The target, a DipZ thioredoxin-like C-terminal domain-containing protein from Chloroflexota (possibly a single domain of it), had the sequence: MIYLEGSWYNGPESLRHGRETQDFEDYMLIRFSALSVNAVIKPDETDPAPYKVLVTLDGEYMTDANKGQDVVIEDDGRSFLVIDEPRLYAIVEAPTFGTYDLKLSSNSDDFDLYAFTFGVYESGI

The starting antibody Fv had the sequence: VH: QVQLVESGPALVKPTQTLTLTCSFSGFSASTDRWALSWIRQPPGKALEWLALITYKDVKKYSSSLKTRLTISKDTSKSQVVLTMTNMDPVDTATYYCARLGERDPNTNRYKDLWGRGTLVTVSS VL: QPVLTQPPSASGTPGQRVTISCSGSSSNIGRGRVSWYQQVPGTAPKLLIYGNNFRPSGVPDRFSGSKSATSASLAISGLQSEDEADYYCAAKVRGGDPYLVFGGGTKLTVL

Structure prediction before any mutation:
Amino acid sequence: MIYLEGSWYNGPESLRHGRETQDFEDYMLIRFSALSVNAVIKPDETDPAPYKVLVTLDGEYMTDANKGQDVVIEDDGRSFLVIDEPRLYAIVEAPTFGTYDLKLSSNSDDFDLYAFTFGVYESGI
Amino acid sequence: QVQLVESGPALVKPTQTLTLTCSFSGFSASTDRWALSWIRQPPGKALEWLALITYKDVKKYSSSLKTRLTISKDTSKSQVVLTMTNMDPVDTATYYCARLGERDPNTNRYKDLWGRGTLVTVSS
Amino acid sequence: QPVLTQPPSASGTPGQRVTISCSGSSSNIGRGRVSWYQQVPGTAPKLLIYGNNFRPSGVPDRFSGSKSATSASLAISGLQSEDEADYYCAAKVRGGDPYLVFGGGTKLTVL
Repeated sequence: MIYLEGSWYNGPESLRHGRETQDFEDYMLIRFSALSVNAVIKPDETDPAPYKVLVTLDGEYMTDANKGQDVVIEDDGRSFLVIDEPRLYAIVEAPTFGTYDLKLSSNSDDFDLYAFTFGVYESGI
Repeated sequence: QVQLVESGPALVKPTQTLTLTCSFSGFSASTDRWALSWIRQPPGKALEWLALITYKDVKKYSSSLKTRLTISKDTSKSQVVLTMTNMDPVDTATYYCARLGERDPNTNRYKDLWGRGTLVTVSS
Repeated sequence: QPVLTQPPSASGTPGQRVTISCSGSSSNIGRGRVSWYQQVPGTAPKLLIYGNNFRPSGVPDRFSGSKSATSASLAISGLQSEDEADYYCAAKVRGGDPYLVFGGGTKLTVL
């Protein structure tokens, strides 16, 4: 189940943020039970400027211990995805299996999320 | 400093093909993310968007003019080129190159950059 | 016949509030990003409003934008003589055709 705050278009194939804002007040929130979370995100190909998505896990900014490969921690401690092309983004790589709340906060009307994927093992077999 | 400079003929005869070049500086054609548009304005009349090209060679054209327009880029020269076939006196306009609505991902603020434009007169 | 329709002219006196309308459709204004441009004759257009209601750096807060499902509006409060210019709305639609369209323009006169 995905909880949404703010303006969103819930389409047949994707969930798209419906407005531009100055700050990251609009968000989606999912509760998941897994070790890892990835998302398929597809920006507009005619708009070359990257945009950021603010990421929290259980209400806290991410750390090197739990962030996915595509999460960037800025100097002020905030954690972001930088969305610059249509692909799978690695968001969470938790050290332990558990139930977590993932919050993705957007200020861009180009944030268009197609799918989540979840992993339950630490490394390849 | 980012700059856009339009160049091309000031005078074109009816039926000829117009070639316009937008030379840009202050960002890298090959490593930066960008989109450039051509917009025209007939004297005393409204703005009309013509075409767009991105650094990844994604192209868009005005549907009313698309059979007459071709946009391309030359990354080695930091140039974008527009051709428009079968010119007519109604195509007399100032032609602008513009980097429209680019978002700064750190501040989420928009920047526009317009060239100063080049007047193209279509006359016998 | 422009896709976005603006009144050809508007006027006001210094200190007044003036509103310029932009009429379109749900497929361009409703779903799109609306921008407003100011153009002084002989110069390139200057961006006043982007993303429906945001101002770029250096644009005073007396300029404001809004939109509905089919129309957009630029408001200029505290009208000043230097606000005399042509004003254009524009709509950009993600994946749309047309991708970007301008309104016919409004000549604002400050009396």

The site was largely an acidic loop surface, comprising Glu20 to Gln22, Lys42 to Pro50, Asp84, Glu85 and Asn107 to Asp110, with strand residues including Arg16, Lys52 and Asp112. Antibody residues are marked HC (heavy chain) or LC (light chain), unmarked residues are the target's, and numbering is sequential along each chain. All structures and effects on binding were computed, not measured. Each round was compared with the template, the best design up to that point.

Round 1 put histidine in place of HC Ala35, tyrosine in place of HC Arg103 and leucine in place of LC Phe54. Ala35 had rested against Pro48, Arg103 had bonded to Glu20 and Ser108, and Phe54 had covered Glu20 and Thr21. The set was predicted to diminish binding sharply. No reliable bound structure emerged, although losing a positive charge beside Glu20 may have contributed.

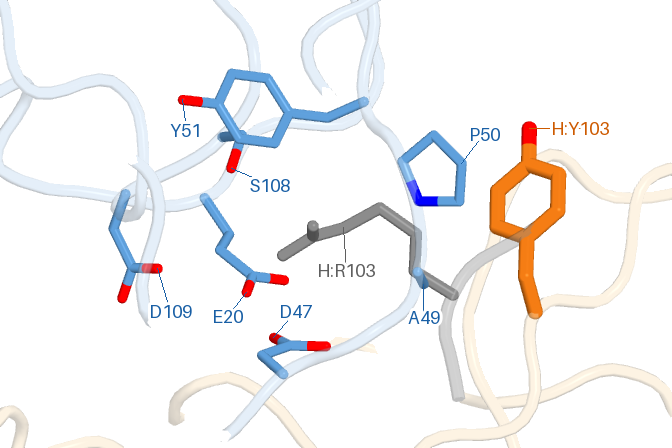
Tyrosine (orange) in place of HC Arg103 (gray), overlaid on the template's pose near target Glu20, Asp47 and Ser108 (blue). In every panel, a dashed line is a polar contact in that particular model; a bond that most other predictions lack is treated as absent in the text.

Round 2 tested methionine in place of HC Ala35, beside Pro48, and tyrosine in place of LC Arg33, which had formed salt bridges with Glu20, Asp47 and Asp109. The pair was predicted to be severely damaging, and its placement was uncertain. Tyrosine cannot offset that acidic cluster, and methionine may have crowded Pro48.

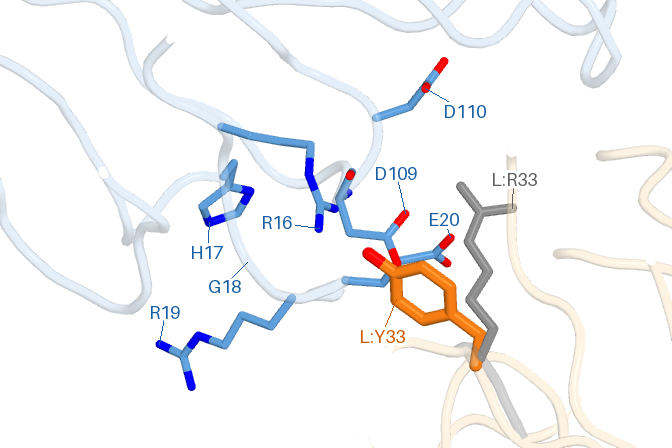
Tyrosine in place of LC Arg33, overlaid on the template's pose near target Glu20 and Asp109.

Round 3 introduced asparagine in place of HC Thr107, lysine in place of HC Arg109 and glycine in place of LC Lys92. The first two originals had grazed Gln22, and the third Asp47. The substitutions were predicted to be tolerated but were not retained. None made a steady target contact, suggesting that these positions were peripheral.

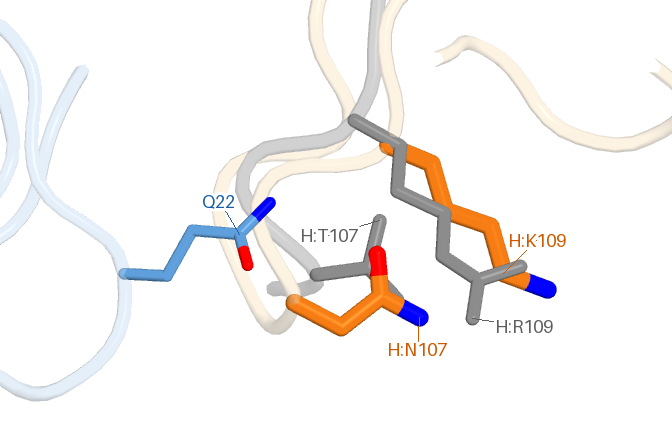
Asparagine in place of HC Thr107 and lysine in place of HC Arg109, with target Gln22.

Round 4 combined methionine in place of HC Trp34, tyrosine in place of HC Leu52 and histidine in place of LC Arg94. Trp34 had brushed Pro48, Leu52 had lain against Thr46, and Arg94 had bonded to Asp110, Asp112 and the Lys42 backbone. Binding was predicted to diminish greatly, and the complex could not be modelled reliably. Histidine, shorter and mostly uncharged, probably could not sustain the salt bridges.

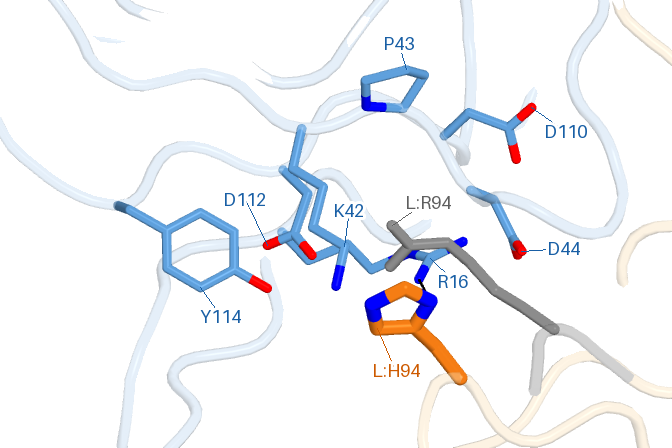
Histidine in place of LC Arg94, with target Lys42, Asp110 and Asp112.

Round 5 used arginine in place of HC Val58, which had contacted Glu45, and glutamine in place of HC Asn106, at the fringe of Lys52 and Glu74. This was predicted to be highly damaging despite the positive charge offered to Glu45. With no dependable model of the complex, the cause remained unclear.

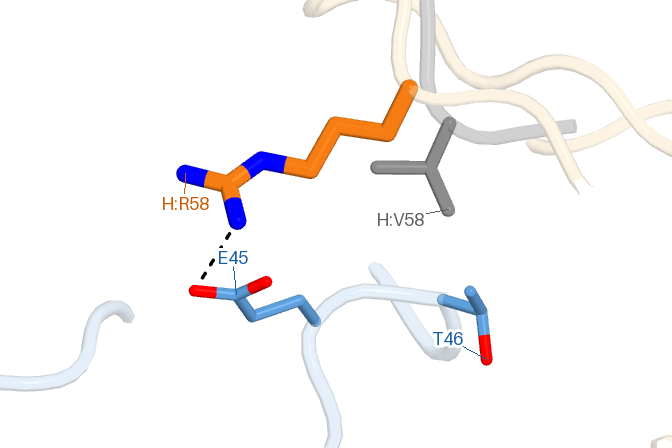
Arginine in place of HC Val58, with target Glu45 and Thr46.

Round 6 placed glycine in place of HC Tyr55, which had leaned on Pro48, and glutamine in place of HC Thr107, near Gln22. The pair was predicted to diminish binding markedly. Neither new residue held a contact. Since position 107 had accepted asparagine, the lost aromatic ring against proline was the likelier cause.

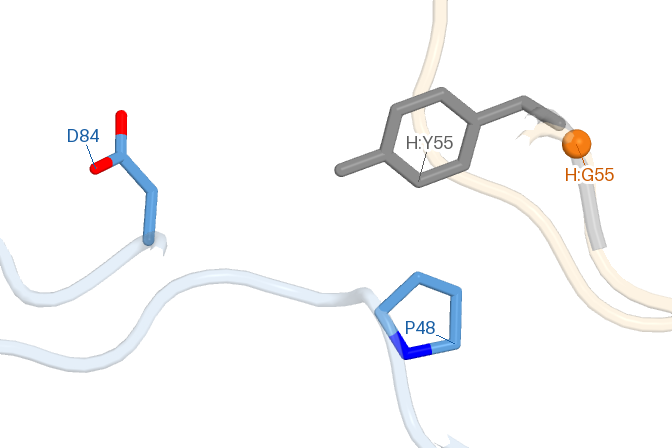
Glycine in place of HC Tyr55, with target Pro48 and Asp84.

Round 7 examined aspartate in place of LC Gly51, which had skimmed Glu20, and leucine in place of LC Phe54, over Glu20 and Thr21. The combination was predicted to be damaging. The aspartate sat close to Glu20 and Asp109, suggesting charge repulsion, while the leucine kept only a faint contact with Glu20.

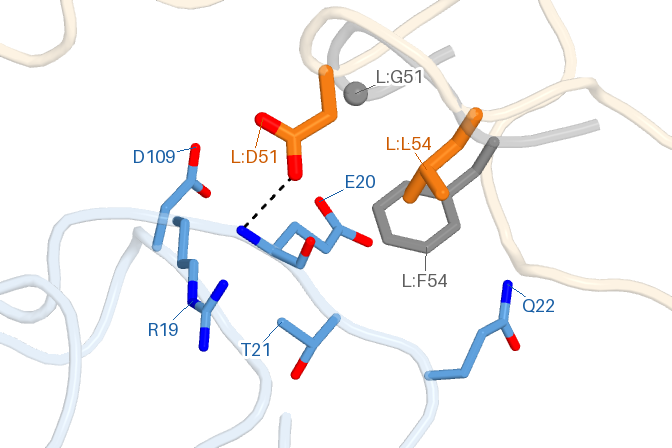
Aspartate in place of LC Gly51 and leucine in place of LC Phe54, with target Glu20, Thr21 and Asp109.

Round 8 paired leucine in place of HC Trp34, at the edge of Pro48, with aspartate in place of HC Asn106, marginally touching Lys52 and Glu74. This was predicted to boost binding and became the template. Leu34 remained marginal, whereas Asp106 formed a salt bridge with Lys52 that plausibly outweighed repulsion from Glu74. HC Arg103 also gave up its Glu20 salt bridge and bonded to the Pro50 backbone.

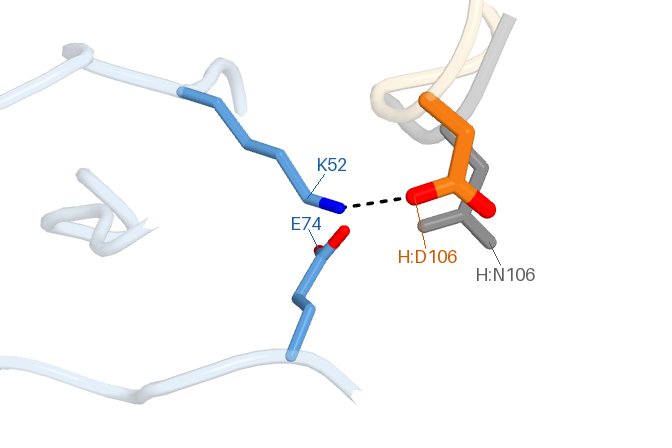
Aspartate in place of HC Asn106, with target Lys52 and Glu74.

Round 9 put tryptophan back in place of HC Leu34, with threonine in place of HC Pro105 and serine in place of LC Tyr99. The outgoing residues had touched Pro48 (lightly), Pro50 and Thr46, respectively. The set was predicted to be advantageous and was adopted as the template. Trp34 again only brushed Pro48, and Ser99 made no steady contact. Thr105, which unlike proline can donate hydrogen bonds, bonded to the Pro50 backbone and extended its contact to Tyr51 and Lys52, making it the likeliest contributor.

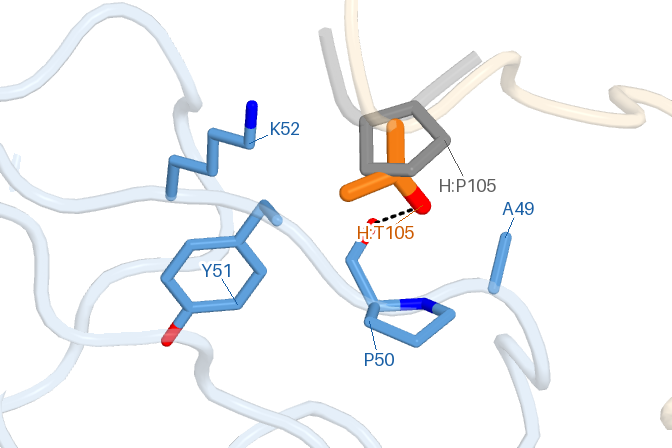
Threonine in place of HC Pro105, with target Pro50, Tyr51 and Lys52.

Round 10 tried serine in place of LC Arg31, which had met Tyr9 and Arg16, and lysine in place of LC Arg94, the partner of Asp110 and Asp112. Binding was predicted to diminish. Ser31 kept a backbone bond to Arg16 but lost Tyr9, and Lys94 kept Asp112 but lost Asp110. Arginine's broader charged group appeared better suited to spanning both carboxylates.

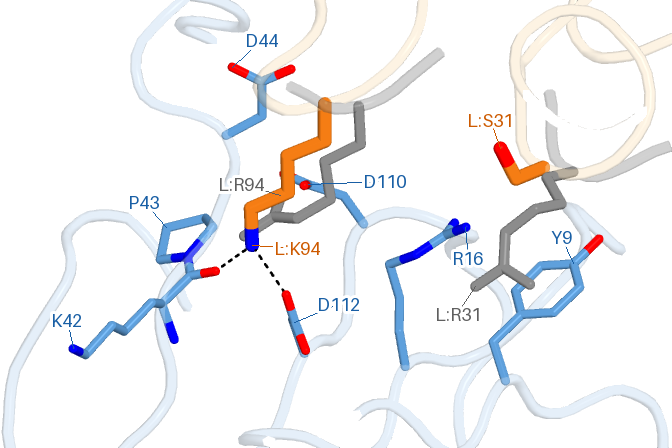
Serine in place of LC Arg31 and lysine in place of LC Arg94, with target Tyr9, Arg16, Asp110 and Asp112.

Round 11 introduced glutamine in place of HC Arg33, alanine in place of HC Gly101 and asparagine in place of HC Tyr110. Arg33 had lain along Pro48 and Pro50 and paired with Asp84, Gly101 had grazed Asp47, and Tyr110 had hydrogen-bonded to Glu20. The set was predicted to be strongly damaging. Gln33 retained only Pro50, the other two lost contact, and HC Glu102 approached Asp47. Lost polar bonds and new repulsion probably both mattered.

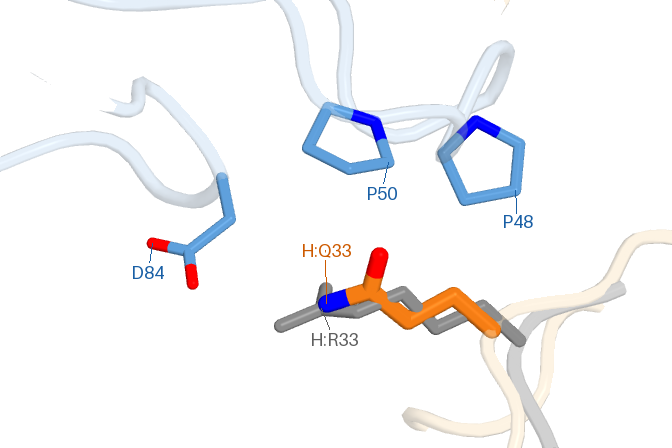
Glutamine in place of HC Arg33, with target Pro48, Pro50 and Asp84.

Round 12 tested leucine in place of HC Tyr55, glutamine in place of HC Asn108 and leucine in place of LC Phe54. Tyr55 had covered Pro48, Asn108 had bonded to Glu20 and the backbones of Thr21 and Asn107, and Phe54 had spanned Glu20 to Gln22. These were predicted to diminish binding substantially. LC Leu54 preserved its contacts this time, but HC Leu55 lost Pro48 and HC Gln108 turned to Lys52, pointing to the heavy-chain substitutions as the likelier cause.

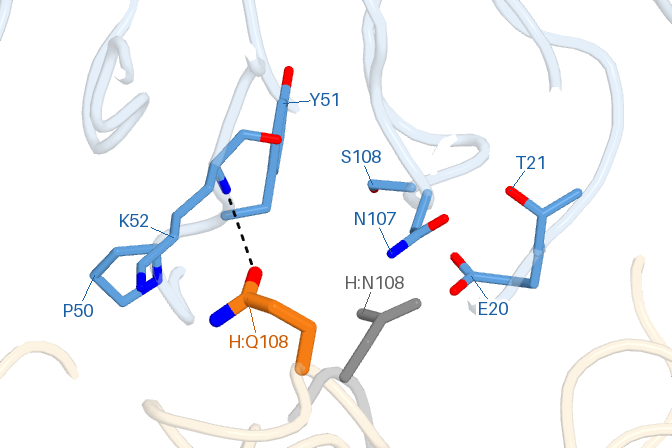
Glutamine in place of HC Asn108, with target Glu20, Thr21, Lys52 and Asn107.

Round 13 put proline in place of HC Thr105, along Pro50 to Lys52, and glycine in place of HC Asn108, the link to Glu20, Thr21 and Asn107. The pair was predicted to be damaging. Pro105 touched only Pro50, Gly108 made no steady contact, and HC Arg103 lost its Asp47 salt bridge. The depleted polar network of this loop probably accounted for the decline.

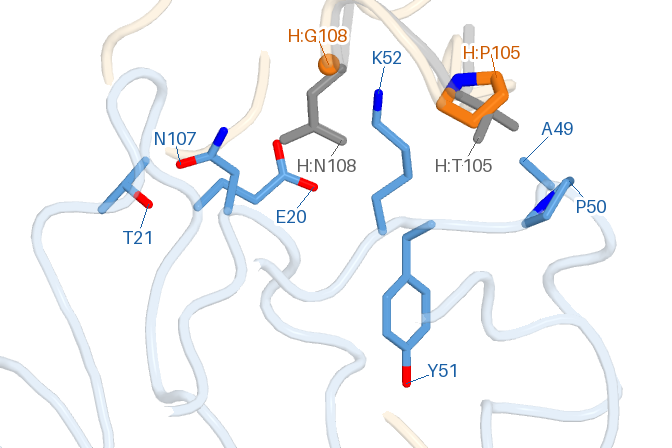
Proline in place of HC Thr105 and glycine in place of HC Asn108, with target Glu20, Pro50, Lys52 and Asn107.

Round 14 combined aspartate in place of HC Arg33, serine in place of HC Gly101 and alanine in place of LC Arg31. The originals had engaged, in order, Asp84 and the adjacent prolines, Asp47 (faintly), and Tyr9 and Arg16. Binding was predicted to diminish steeply. Asp33 kept only Pro48, Ser101 made no steady contact, and Ala31 lost Tyr9. The salt bridges from HC Lys60 to Glu45 and HC Asp106 to Lys52 also disappeared, suggesting wider loosening.

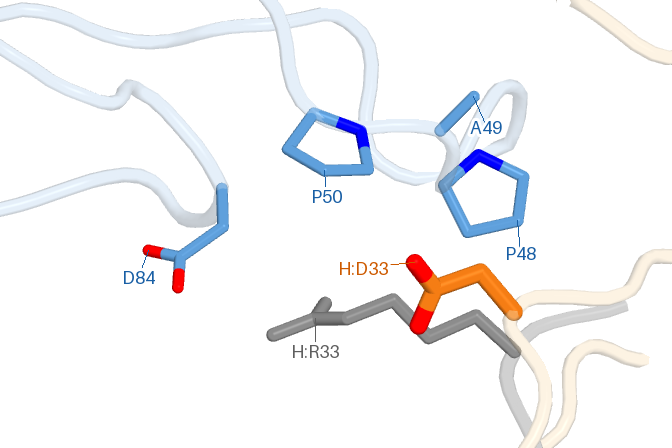
Aspartate in place of HC Arg33, with target Pro48, Pro50 and Asp84.

The best design came from round 9, differing from the start by HC Thr105, HC Asp106 and LC Ser99. It was predicted to boost binding greatly over the start, with a confidently modelled interface.

Its sequence was: VH: QVQLVESGPALVKPTQTLTLTCSFSGFSASTDRWALSWIRQPPGKALEWLALITYKDVKKYSSSLKTRLTISKDTSKSQVVLTMTNMDPVDTATYYCARLGERDTDTNRYKDLWGRGTLVTVSS VL: QPVLTQPPSASGTPGQRVTISCSGSSSNIGRGRVSWYQQVPGTAPKLLIYGNNFRPSGVPDRFSGSKSATSASLAISGLQSEDEADYYCAAKVRGGDPSLVFGGGTKLTVL

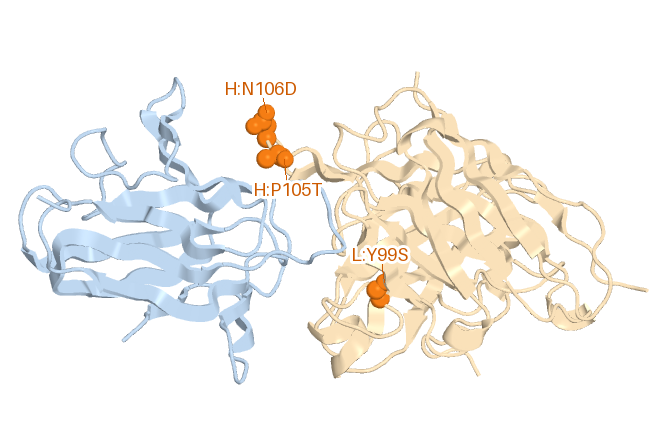
The final complex, with the target pale blue, the antibody pale orange and side chains differing from the start as orange spheres.

Overall, the predictions favored positive side chains facing the target's carboxylates: arginine at HC 33, HC 103, LC 33 and LC 94, with lysine at HC 56 and HC 60 opposite Glu85 and Glu45. They also favored HC Tyr55 and a small HC Ala35 at Pro48, HC Asn108 and HC Tyr110 bonding to Glu20, and LC Arg31 against Tyr9. Along Pro50 to Lys52, they preferred a hydrogen-bonding threonine at HC 105 and an aspartate at HC 106. They disfavored replacing the interface arginines, adding negative charge near Glu20, Asp109 or Asp84, and removing the ring over Pro48. Because substitutions were always tested in groups, these assignments to single positions remained inferences.